Target sequence, a bacterial VOC domain-containing protein (possibly just one domain of it): MPLNRLVIYAGNVVETARFYEKHFGFKATSLPGDRIVELVAQDGGANIMLHQAAKGQRSGQSTVKLVFDVEDVEAFCRQCAENGLEFGAIHNADGYQFANAKDPCQNSISVSSRAFRKE

Starting binder sequence, a nanobody (VHH): QVQLQESGGGLVQPGGSLRLSCAASGFPMLFYHMSWVRQAPGEGREWVSSISMLTGVTYYADSVKGRFTIARDNVKNTLYLLMDSLKSDDTAVYYCARTEYTRGNRRPDYWGQGTQVTVSS

Structure prediction before any mutation:
């Protein structure tokens, strides 16, 4: 039983969909009459389902972070900066790098080369 | 019933410009990725450009980057392709196509009849 879907409650669903499509390569799509915009993953991993946040629902309350595997963290962050997404400082860990940012819902996200760490 | 109707093709000189339109009926484009695909005589179909109708994120084949602009009008349920700096190898029938990713599809499920673009010196 795989973990195939995450739900994000978004104050602005279209803005959030654009963010993940533009920077992380998801295909944003929906069915007519559906309350859900689905971000379909193109390179494996889970899909993201975007649901309109309830009026007054606070953003950024999760202690969960979304992590994207990238082989070259510096190159990915540079490309994102050209497209309007600024990551924080690149951190060096034991055999890999990572950097952090926020999505439009104030969820913590990170890109990490941990999956490509040797030995 | 889903229909896609292309228009705006014609005969144009090298270096010229054209604007193609694709009007949708039977479905709102908003929920899909829309594409322009072209087919030159005796050739297979070549993807040209795509746009997410929902988010406005655009994609271009290398052969048309900097010369072609895909655009949308969600109010009019219409897709556009603005073609500048046309060359003879842009001569083709241009098709409007729709893709629905929500069912794992990665290929178009509906096509228009096409509009002929001829770039003639």
């Amino acid at each position: 039983m795989p973990l195939n879907r995450l739900v994000i409650y978004a104050g602005n669903v279209v803005e959030t969909a654009r963010f993940y499509e533009k920077h992380f390569g998801f295909k944003a799509t929906s069915l007519p009459g559906d309350r859900i915009v689905e971000l379909v993953a193109q390179d494996g991993g889970a899909n993201i389902m975007l649901h309109q946040a309830a009026k007054g629902q606070r953003s950024g309350q999760s202690t969960v972070k979304l992590v994207f595997d990238v082989e070259d963290v510096e190159a990915f962050c540079r490309q994102c900066a050209e497209n309007g997404l600024e990551f924080g400082a690149i951190h060096n860990a034991d055999g890999y790098q990572f950097a952090n940012a926020k999505d439009p819902c104030q969820n913590s996200i990170s890109v990490s080369s941990r999956a490509f760490r040797k030995e | 019933q889903v229909q896609l109707q292309e228009s705006g093709g014609g005969l144009v000189q090298p270096g010229g410009s054209l604007r193609l339109s694709c009007a949708a009926s039977g479905f709102p484009m908003l929920f899909y990725h829309m594409s322009w695909v072209r087919q030159a005589p005796g050739e297979g179909r070549e993807w040209v450009s795509s746009i997410s109708m929902l988010t406005g994120v655009t994609y271009y084949a290398d052969s048309v980057k900097g010369r072609f602009t895909i655009a949308r009008d969600n109010v009019k349920n219409t897709l556009y392709l603005l073609m500048d700096s046309l060359k003879s190898d842009d001569t083709a029938v241009y098709y409007c196509a729709r893709t629905e990713y929500t069912r794992g599809n990665r290929r178009p499920d509906y096509w228009g009849q096409g509009t002929q673009v001829t770039v003639s010196s």

The site spans a target helix carrying A17, R18, E21 and K22, a strand and loop running from K27 to P32, and a further stretch from V37 to Q42. The binder's CDR2 lies against the helix, CDR1 follows the strand and loop, and CDR3 reaches toward target V40 and Q42. At the start, binder H33, S52, T55 and Y59 all hydrogen-bond to target E21.

The structures and binding effects described here are computed predictions, not measurements. Numbering is sequential along each chain and follows no antibody scheme. Each step makes replacements in the running best, initially the starting binder, and is judged against it.

## Step 1: Y101L

With Y101L, the binder is expected to bind far less tightly. In CDR3, Y101 rests against target K27 and V40, and the leucine variant cannot be placed reliably on the target. A broad ring probably covers the lysine's aliphatic stem and the valine in a way leucine cannot.

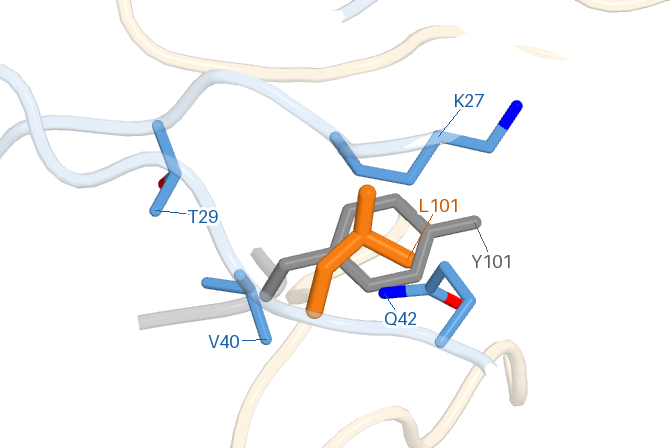
Y101L near target K27, T29, V40 and Q42, with the old side chain gray, the new one orange and target residues blue. Only one of the repeated predictions is pictured each time, with dashes for its possible hydrogen bonds; some don't hold up in repeat predictions, and the text doesn't count them.

## Step 2: Y101V

Y101V is expected to weaken binding greatly. Valine is shorter still, and again no trustworthy complex emerges. Taken with leucine, this suggests that hydrophobicity alone is insufficient against target K27 and V40, and that tyrosine's reach, ring or hydroxyl matters. Y101 stays.

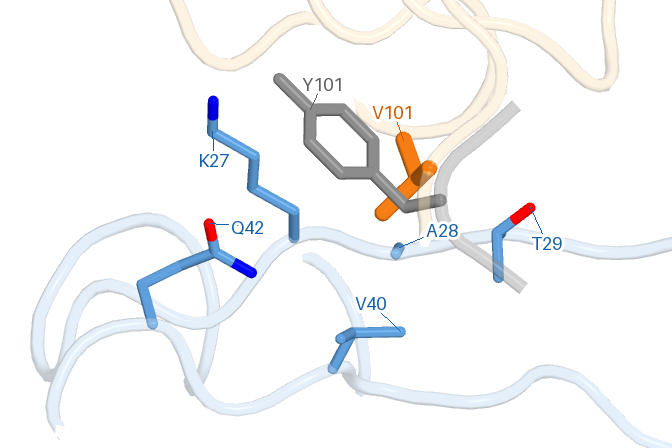
Y101V beside target K27, A28, T29, V40 and Q42.

## Step 3: F31W

The F31W change seems to do little to predicted binding. In CDR1, F31 lies along target S30, L31 and P32, whereas tryptophan keeps only the S30 contact. Since giving up the others costs so little, the ring here may contribute less than it appears to. The running best is unchanged.

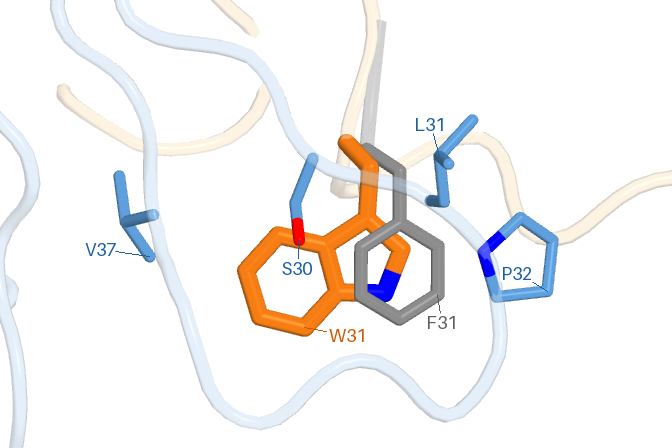
F31W with target S30, L31, P32 and V37.

## Step 4: S52K

With S52K, the binder is expected to bind much more weakly. The small hydroxyl of S52, in CDR2, hydrogen-bonds to target E21, while the lysine variant has no dependable binding geometry. Lysine could complement the glutamate's charge, but it is probably too long for the space serine occupies. Serine is kept.

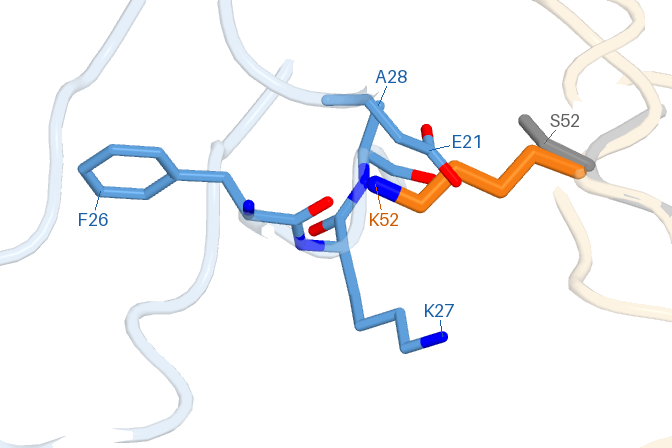
S52K, with the variant laid onto the earlier design's pose, near target E21, F26, K27 and A28.

## Step 5: V57L

V57L is expected to improve binding. Both side chains at this CDR2 position sit against R18, E21 and K22 of the target helix. Those residues are charged at their tips but have hydrocarbon stems, which the longer leucine plausibly covers better. V57L is carried forward in the new running best.

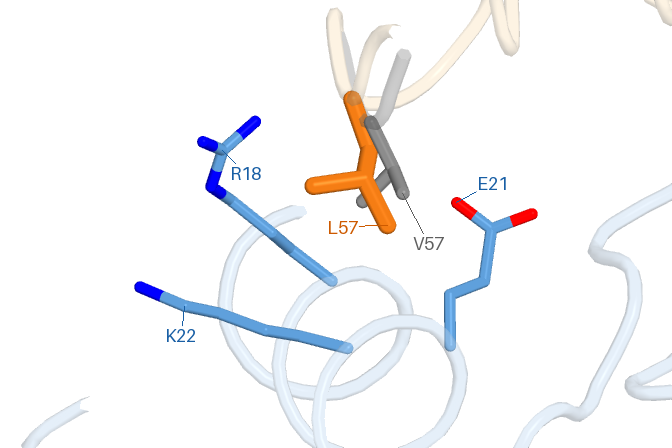
V57L against target R18, E21 and K22.

## Step 6: P28F/L54M

The P28F/L54M change seems to hurt predicted binding badly. Binder P28, in CDR1, grazes target P32, and binder L54, in CDR2, fits against target V14 and V37. The variant's placement is too uncertain to read contacts from. Losing proline's rigidity or leucine's branched shape could be responsible, but the effects cannot be separated, and neither replacement is kept.

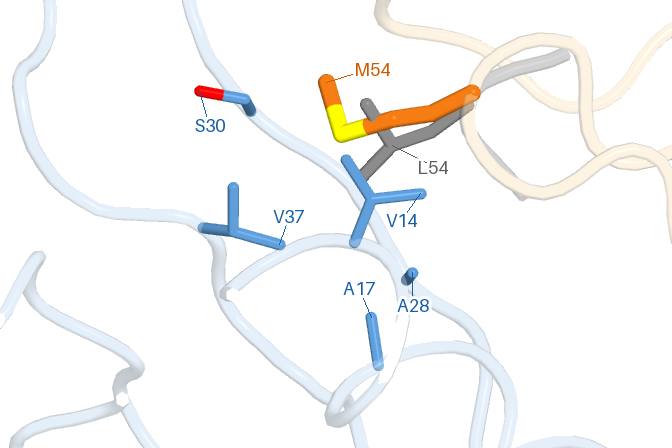
L54M, superposed on the earlier design's pose, with target V14, A17, A28, S30 and V37.

## Step 7: F31M

With F31M, the binder is expected to bind about as tightly. In the running best, F31 lies along target S30 to P32, and its backbone hydrogen-bonds to target T29 and to the backbone of S30. Methionine keeps the T29 bond and the contacts with L31 and P32, but lets go of S30. An aromatic ring looks dispensable, though the replacement is not adopted.

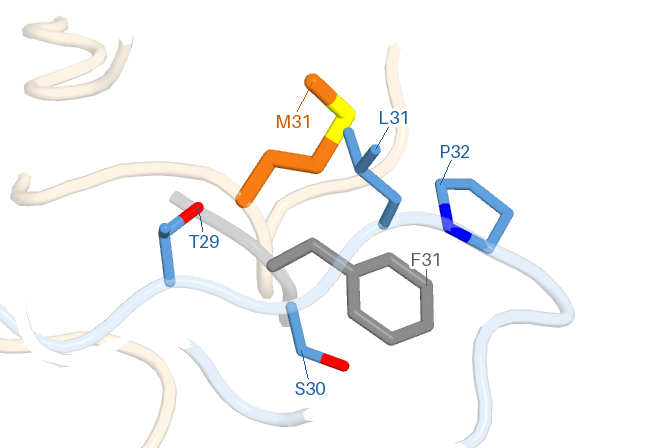
F31M alongside target T29, S30, L31 and P32.

## Step 8: F31Y/T55P

F31Y/T55P is expected to weaken binding severely, and it gives no reliable complex. Binder T55 nestles against target A17 and R18, hydrogen-bonds to E21, and bonds through its backbone to R18. Proline has neither a hydroxyl nor a backbone NH, so it is a likelier culprit than the hydroxyl added to binder F31 beside the target loop. Neither is tested alone, and both are dropped.

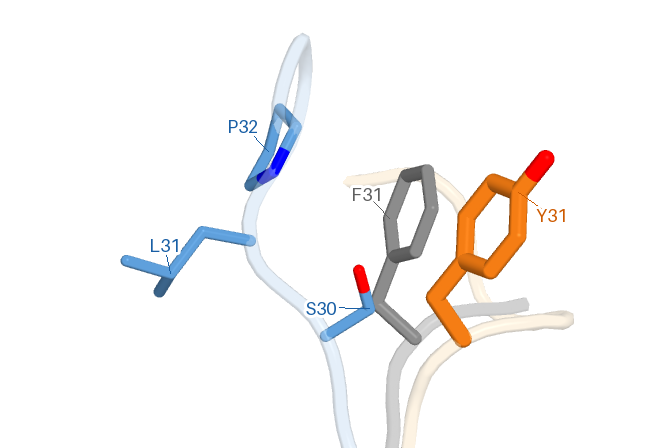
F31Y, overlaid on the earlier design's pose, next to target S30, L31 and P32.

## Step 9: Y59K

The Y59K change seems to hurt considerably in the prediction. In the running best, Y59 of CDR2 only brushes target E21 and K27, yet the lysine variant finds no convincing pose. Such light contacts do not explain so large a loss, although a positive charge near target K27 may be unfavorable. Y59 stays.

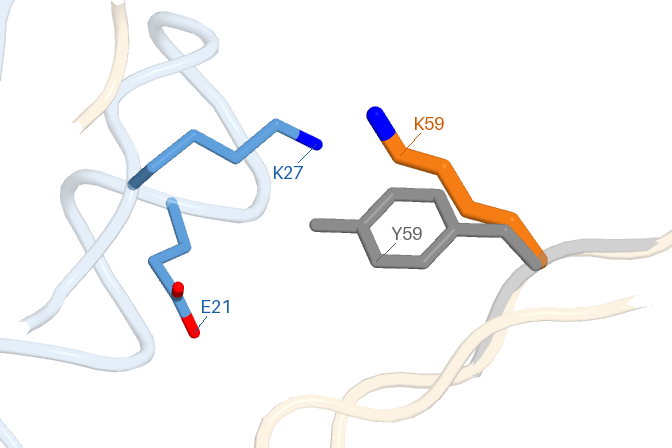
Y59K, placed on the earlier design's pose, near target E21 and K27.

## Step 10: F31D/L57Y

With F31D/L57Y, the binder is expected to bind far less tightly. Binder D31 keeps the backbone bond to target T29 but loses the S30 bond and the contacts along the loop. Binder Y57 still meets target R18 and K22 but no longer E21, and binder Y101 loses touch with target Q42. Either a charge beside the largely nonpolar loop or a bulky ring on the helix could be at fault, and the pair is discarded.

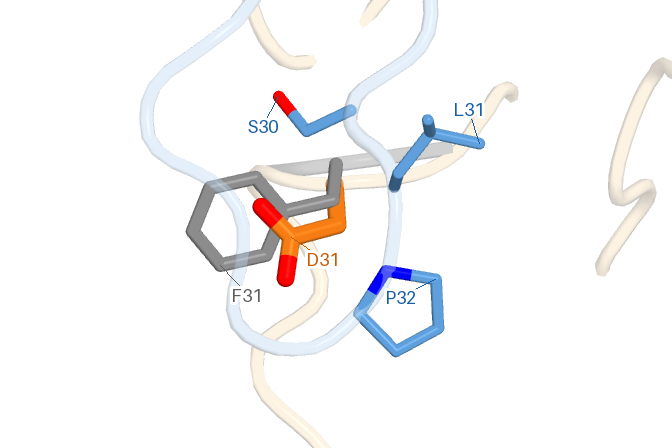
F31D beside target S30, L31 and P32.

## Step 11: H33F

H33F is expected to weaken binding. In CDR1, H33 leans on target K27 and hydrogen-bonds to E21 and the backbone of A28. Phenylalanine preserves the K27 contact but has no polar ring atoms to make those bonds, which probably accounts for the loss. Histidine is retained.

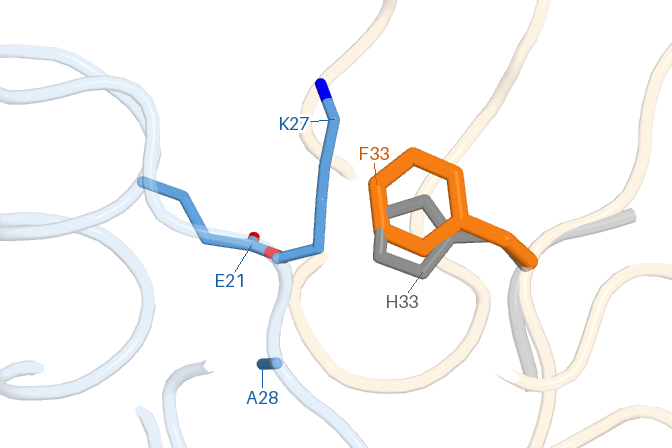
H33F with target E21, K27 and A28.

## Step 12: F31G

The F31G change seems to help predicted binding. Glycine gives up the side-chain contacts with target S30, L31 and P32 and the bond to T29, keeping only the backbone-to-backbone hydrogen bond with S30. The contacts alone do not explain a gain; perhaps glycine lets CDR1 settle more comfortably. That would fit the indifference to tryptophan and methionine here. F31G joins V57L in the running best.

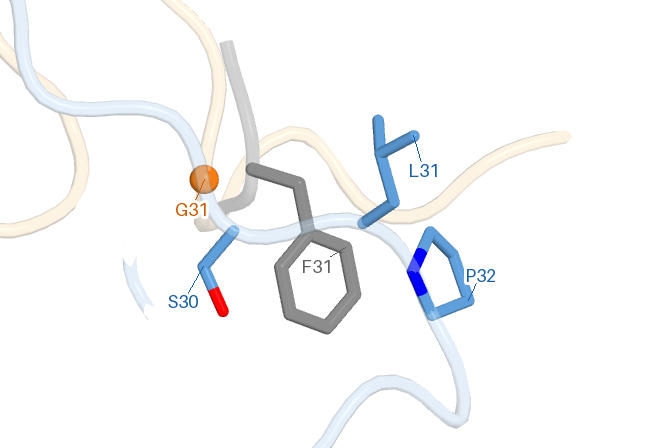
F31G next to target S30, L31 and P32.

## Step 13: R103P

With R103P, the binder is expected to bind roughly as tightly as before. R103, in CDR3, has no consistent partner on the target, and proline just skims target R5, V40 and N47. Binder G31 gains a backbone bond to target T29 while binder R106 loses a hydrogen bond to target Q42, changes that may offset each other. The running best stands.

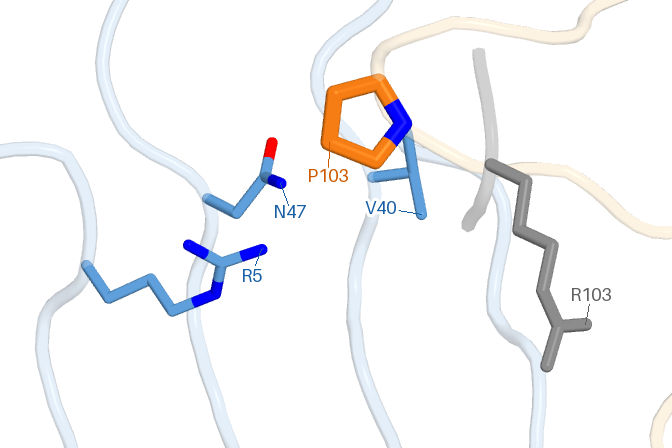
R103P, with the old binder laid onto the new pose, near target R5, V40 and N47.

## Step 14: R103P/R106N

R103P/R106N is expected to improve binding. Binder P103 now sits against target E38, and the backbone of binder Y101 gains a hydrogen bond to target T29. Binder N106 hardly reaches target Q42, which the arginine held through hydrogen bonds and close contact.

Since R103P alone is about neutral, R106N makes the difference, at least alongside the proline. Releasing Q42 may allow the stiffened CDR3 to seat better. Both replacements are carried forward.

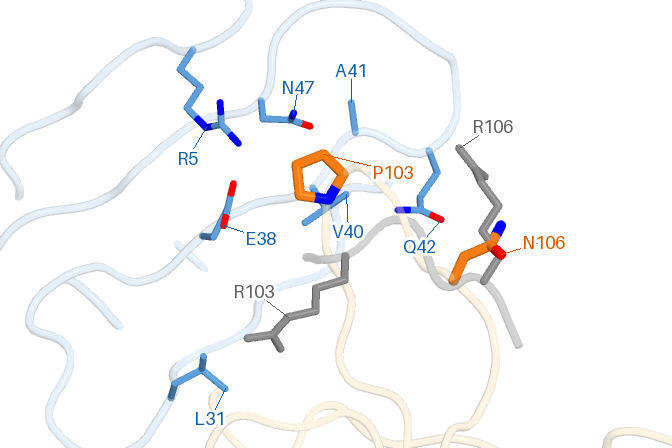
R103P/R106N among target R5, L31, E38, V40, Q42 and N47.

## Step 15: L57I/Y101D

The L57I/Y101D change seems to hurt modelled binding greatly. Binder I57 keeps leucine's partners on the helix, but D101 touches only target T29, abandoning K27, V40 and Q42. Binder S52 and T55 also lose their bonds to target E21, and binder E100 leaves target L31. The earlier replacements of Y101 point to the missing tyrosine as the main cause, though isoleucine may contribute. Neither is kept.

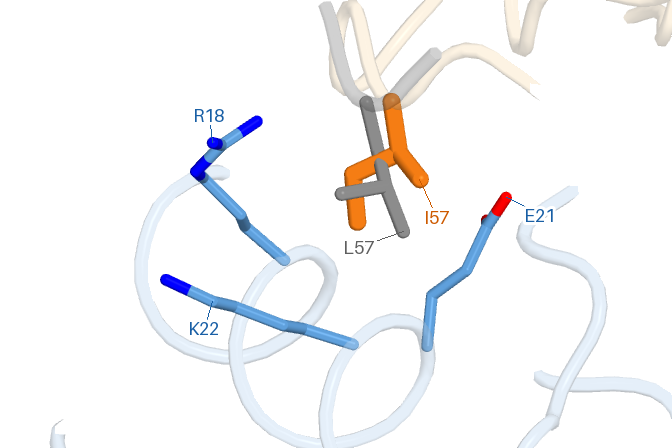
L57I against target R18, E21 and K22.

## Step 16: Y59R/P103V

With Y59R/P103V, the binder is expected to bind much less tightly. Where binder Y59 lightly touches target E21, F26 and K27, arginine brings a positive charge close to K27. Binder V103 trades the target E38 contact for glancing ones with R5, V40 and N47. Binder Y32 and E100 also part from target L31, and binder Y101 loses its bond to target T29. Repulsion would agree with Y59K, but losing the proline may matter too. The running best is unchanged.

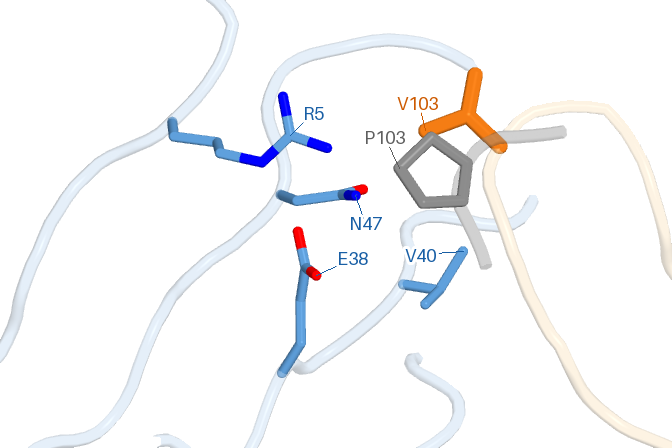
P103V with target R5, E38, V40 and N47.

## Step 17: H33F/T55D

H33F/T55D is expected to weaken binding sharply, leaving no credible bound arrangement. Binder H33 and T55 both hydrogen-bond to target E21; phenylalanine cannot, and aspartate would put a negative charge beside that carboxylate. The loss exceeds that of H33F alone, which suggests added harm from T55D, although the background has since changed. Both are set aside.

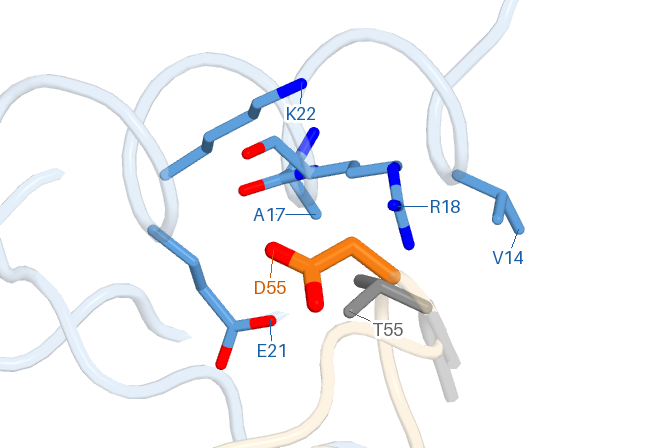
T55D, superposed on the earlier design's pose, with target V14, A17, R18, E21 and K22.

## Step 18: Y32K/L54V

The Y32K/L54V change seems to hurt a great deal in the prediction. Y32, in CDR1, rests on target L31, whereas lysine merely grazes S30 and L31. Binder L54 spans target V14, S30 and V37, while the shorter valine meets A28 and T29 instead. Binder G31 gains a backbone bond to target T29, but binder Y101 loses its own, and binder P28 and E100 come away from target P32 and L31, respectively. Poorer nonpolar coverage from either replacement could explain the result, and neither is adopted.

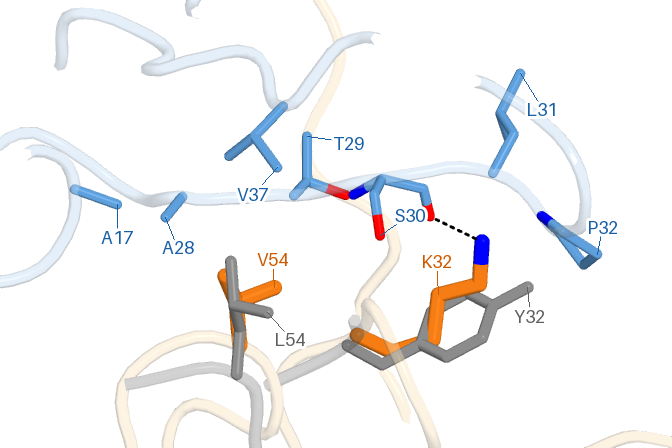
Y32K/L54V near target A28, T29, S30, L31, P32 and V37.

## The best design and what the target favors

The best design of the series carries F31G/V57L/R103P/R106N. It is predicted to bind far more tightly than the start, and its interface is modelled with confidence.

Final sequence: QVQLQESGGGLVQPGGSLRLSCAASGFPMLGYHMSWVRQAPGEGREWVSSISMLTGLTYYADSVKGRFTIARDNVKNTLYLLMDSLKSDDTAVYYCARTEYTPGNNRPDYWGQGTQVTVSS

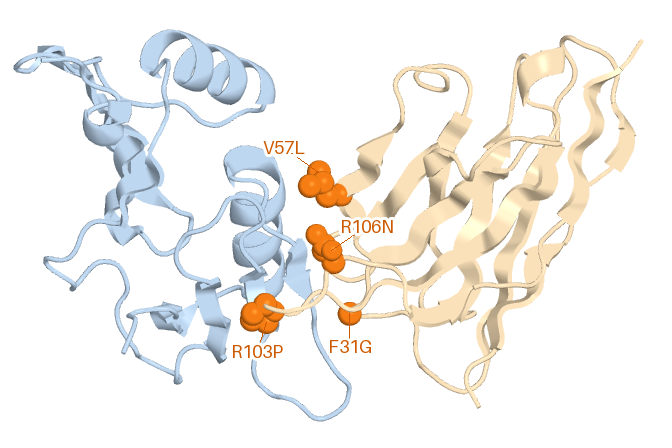
The whole final complex, with the target pale blue, the binder pale orange and the side chains that differ from the start as orange spheres.

The predictions favor compact hydrogen-bonding side chains around target E21, supplied by binder H33, S52 and T55. Around that polar center they favor well-fitted nonpolar surface: leucine at binder position 57 across the stems of the helix residues, and tyrosine at 101 over target K27, V40 and Q42. Binder L54 against target V14 and V37, and binder Y32 against target L31, also look worth keeping, though they are replaced only in pairs.

Elsewhere, loop shape appears to count for more than side-chain contact. Glycine does best among the residues tried at binder position 31, where a backbone bond to target S30 suffices, and CDR3 does best with proline at 103 paired with asparagine at 106.

The predictions argue against smaller aliphatic residues at binder position 101, lysine at 52, a nonpolar ring at 33, and positive charge at 59, near target K27. On the weaker evidence of paired replacements, they also disfavor proline or aspartate at binder position 55 and aspartate at 101.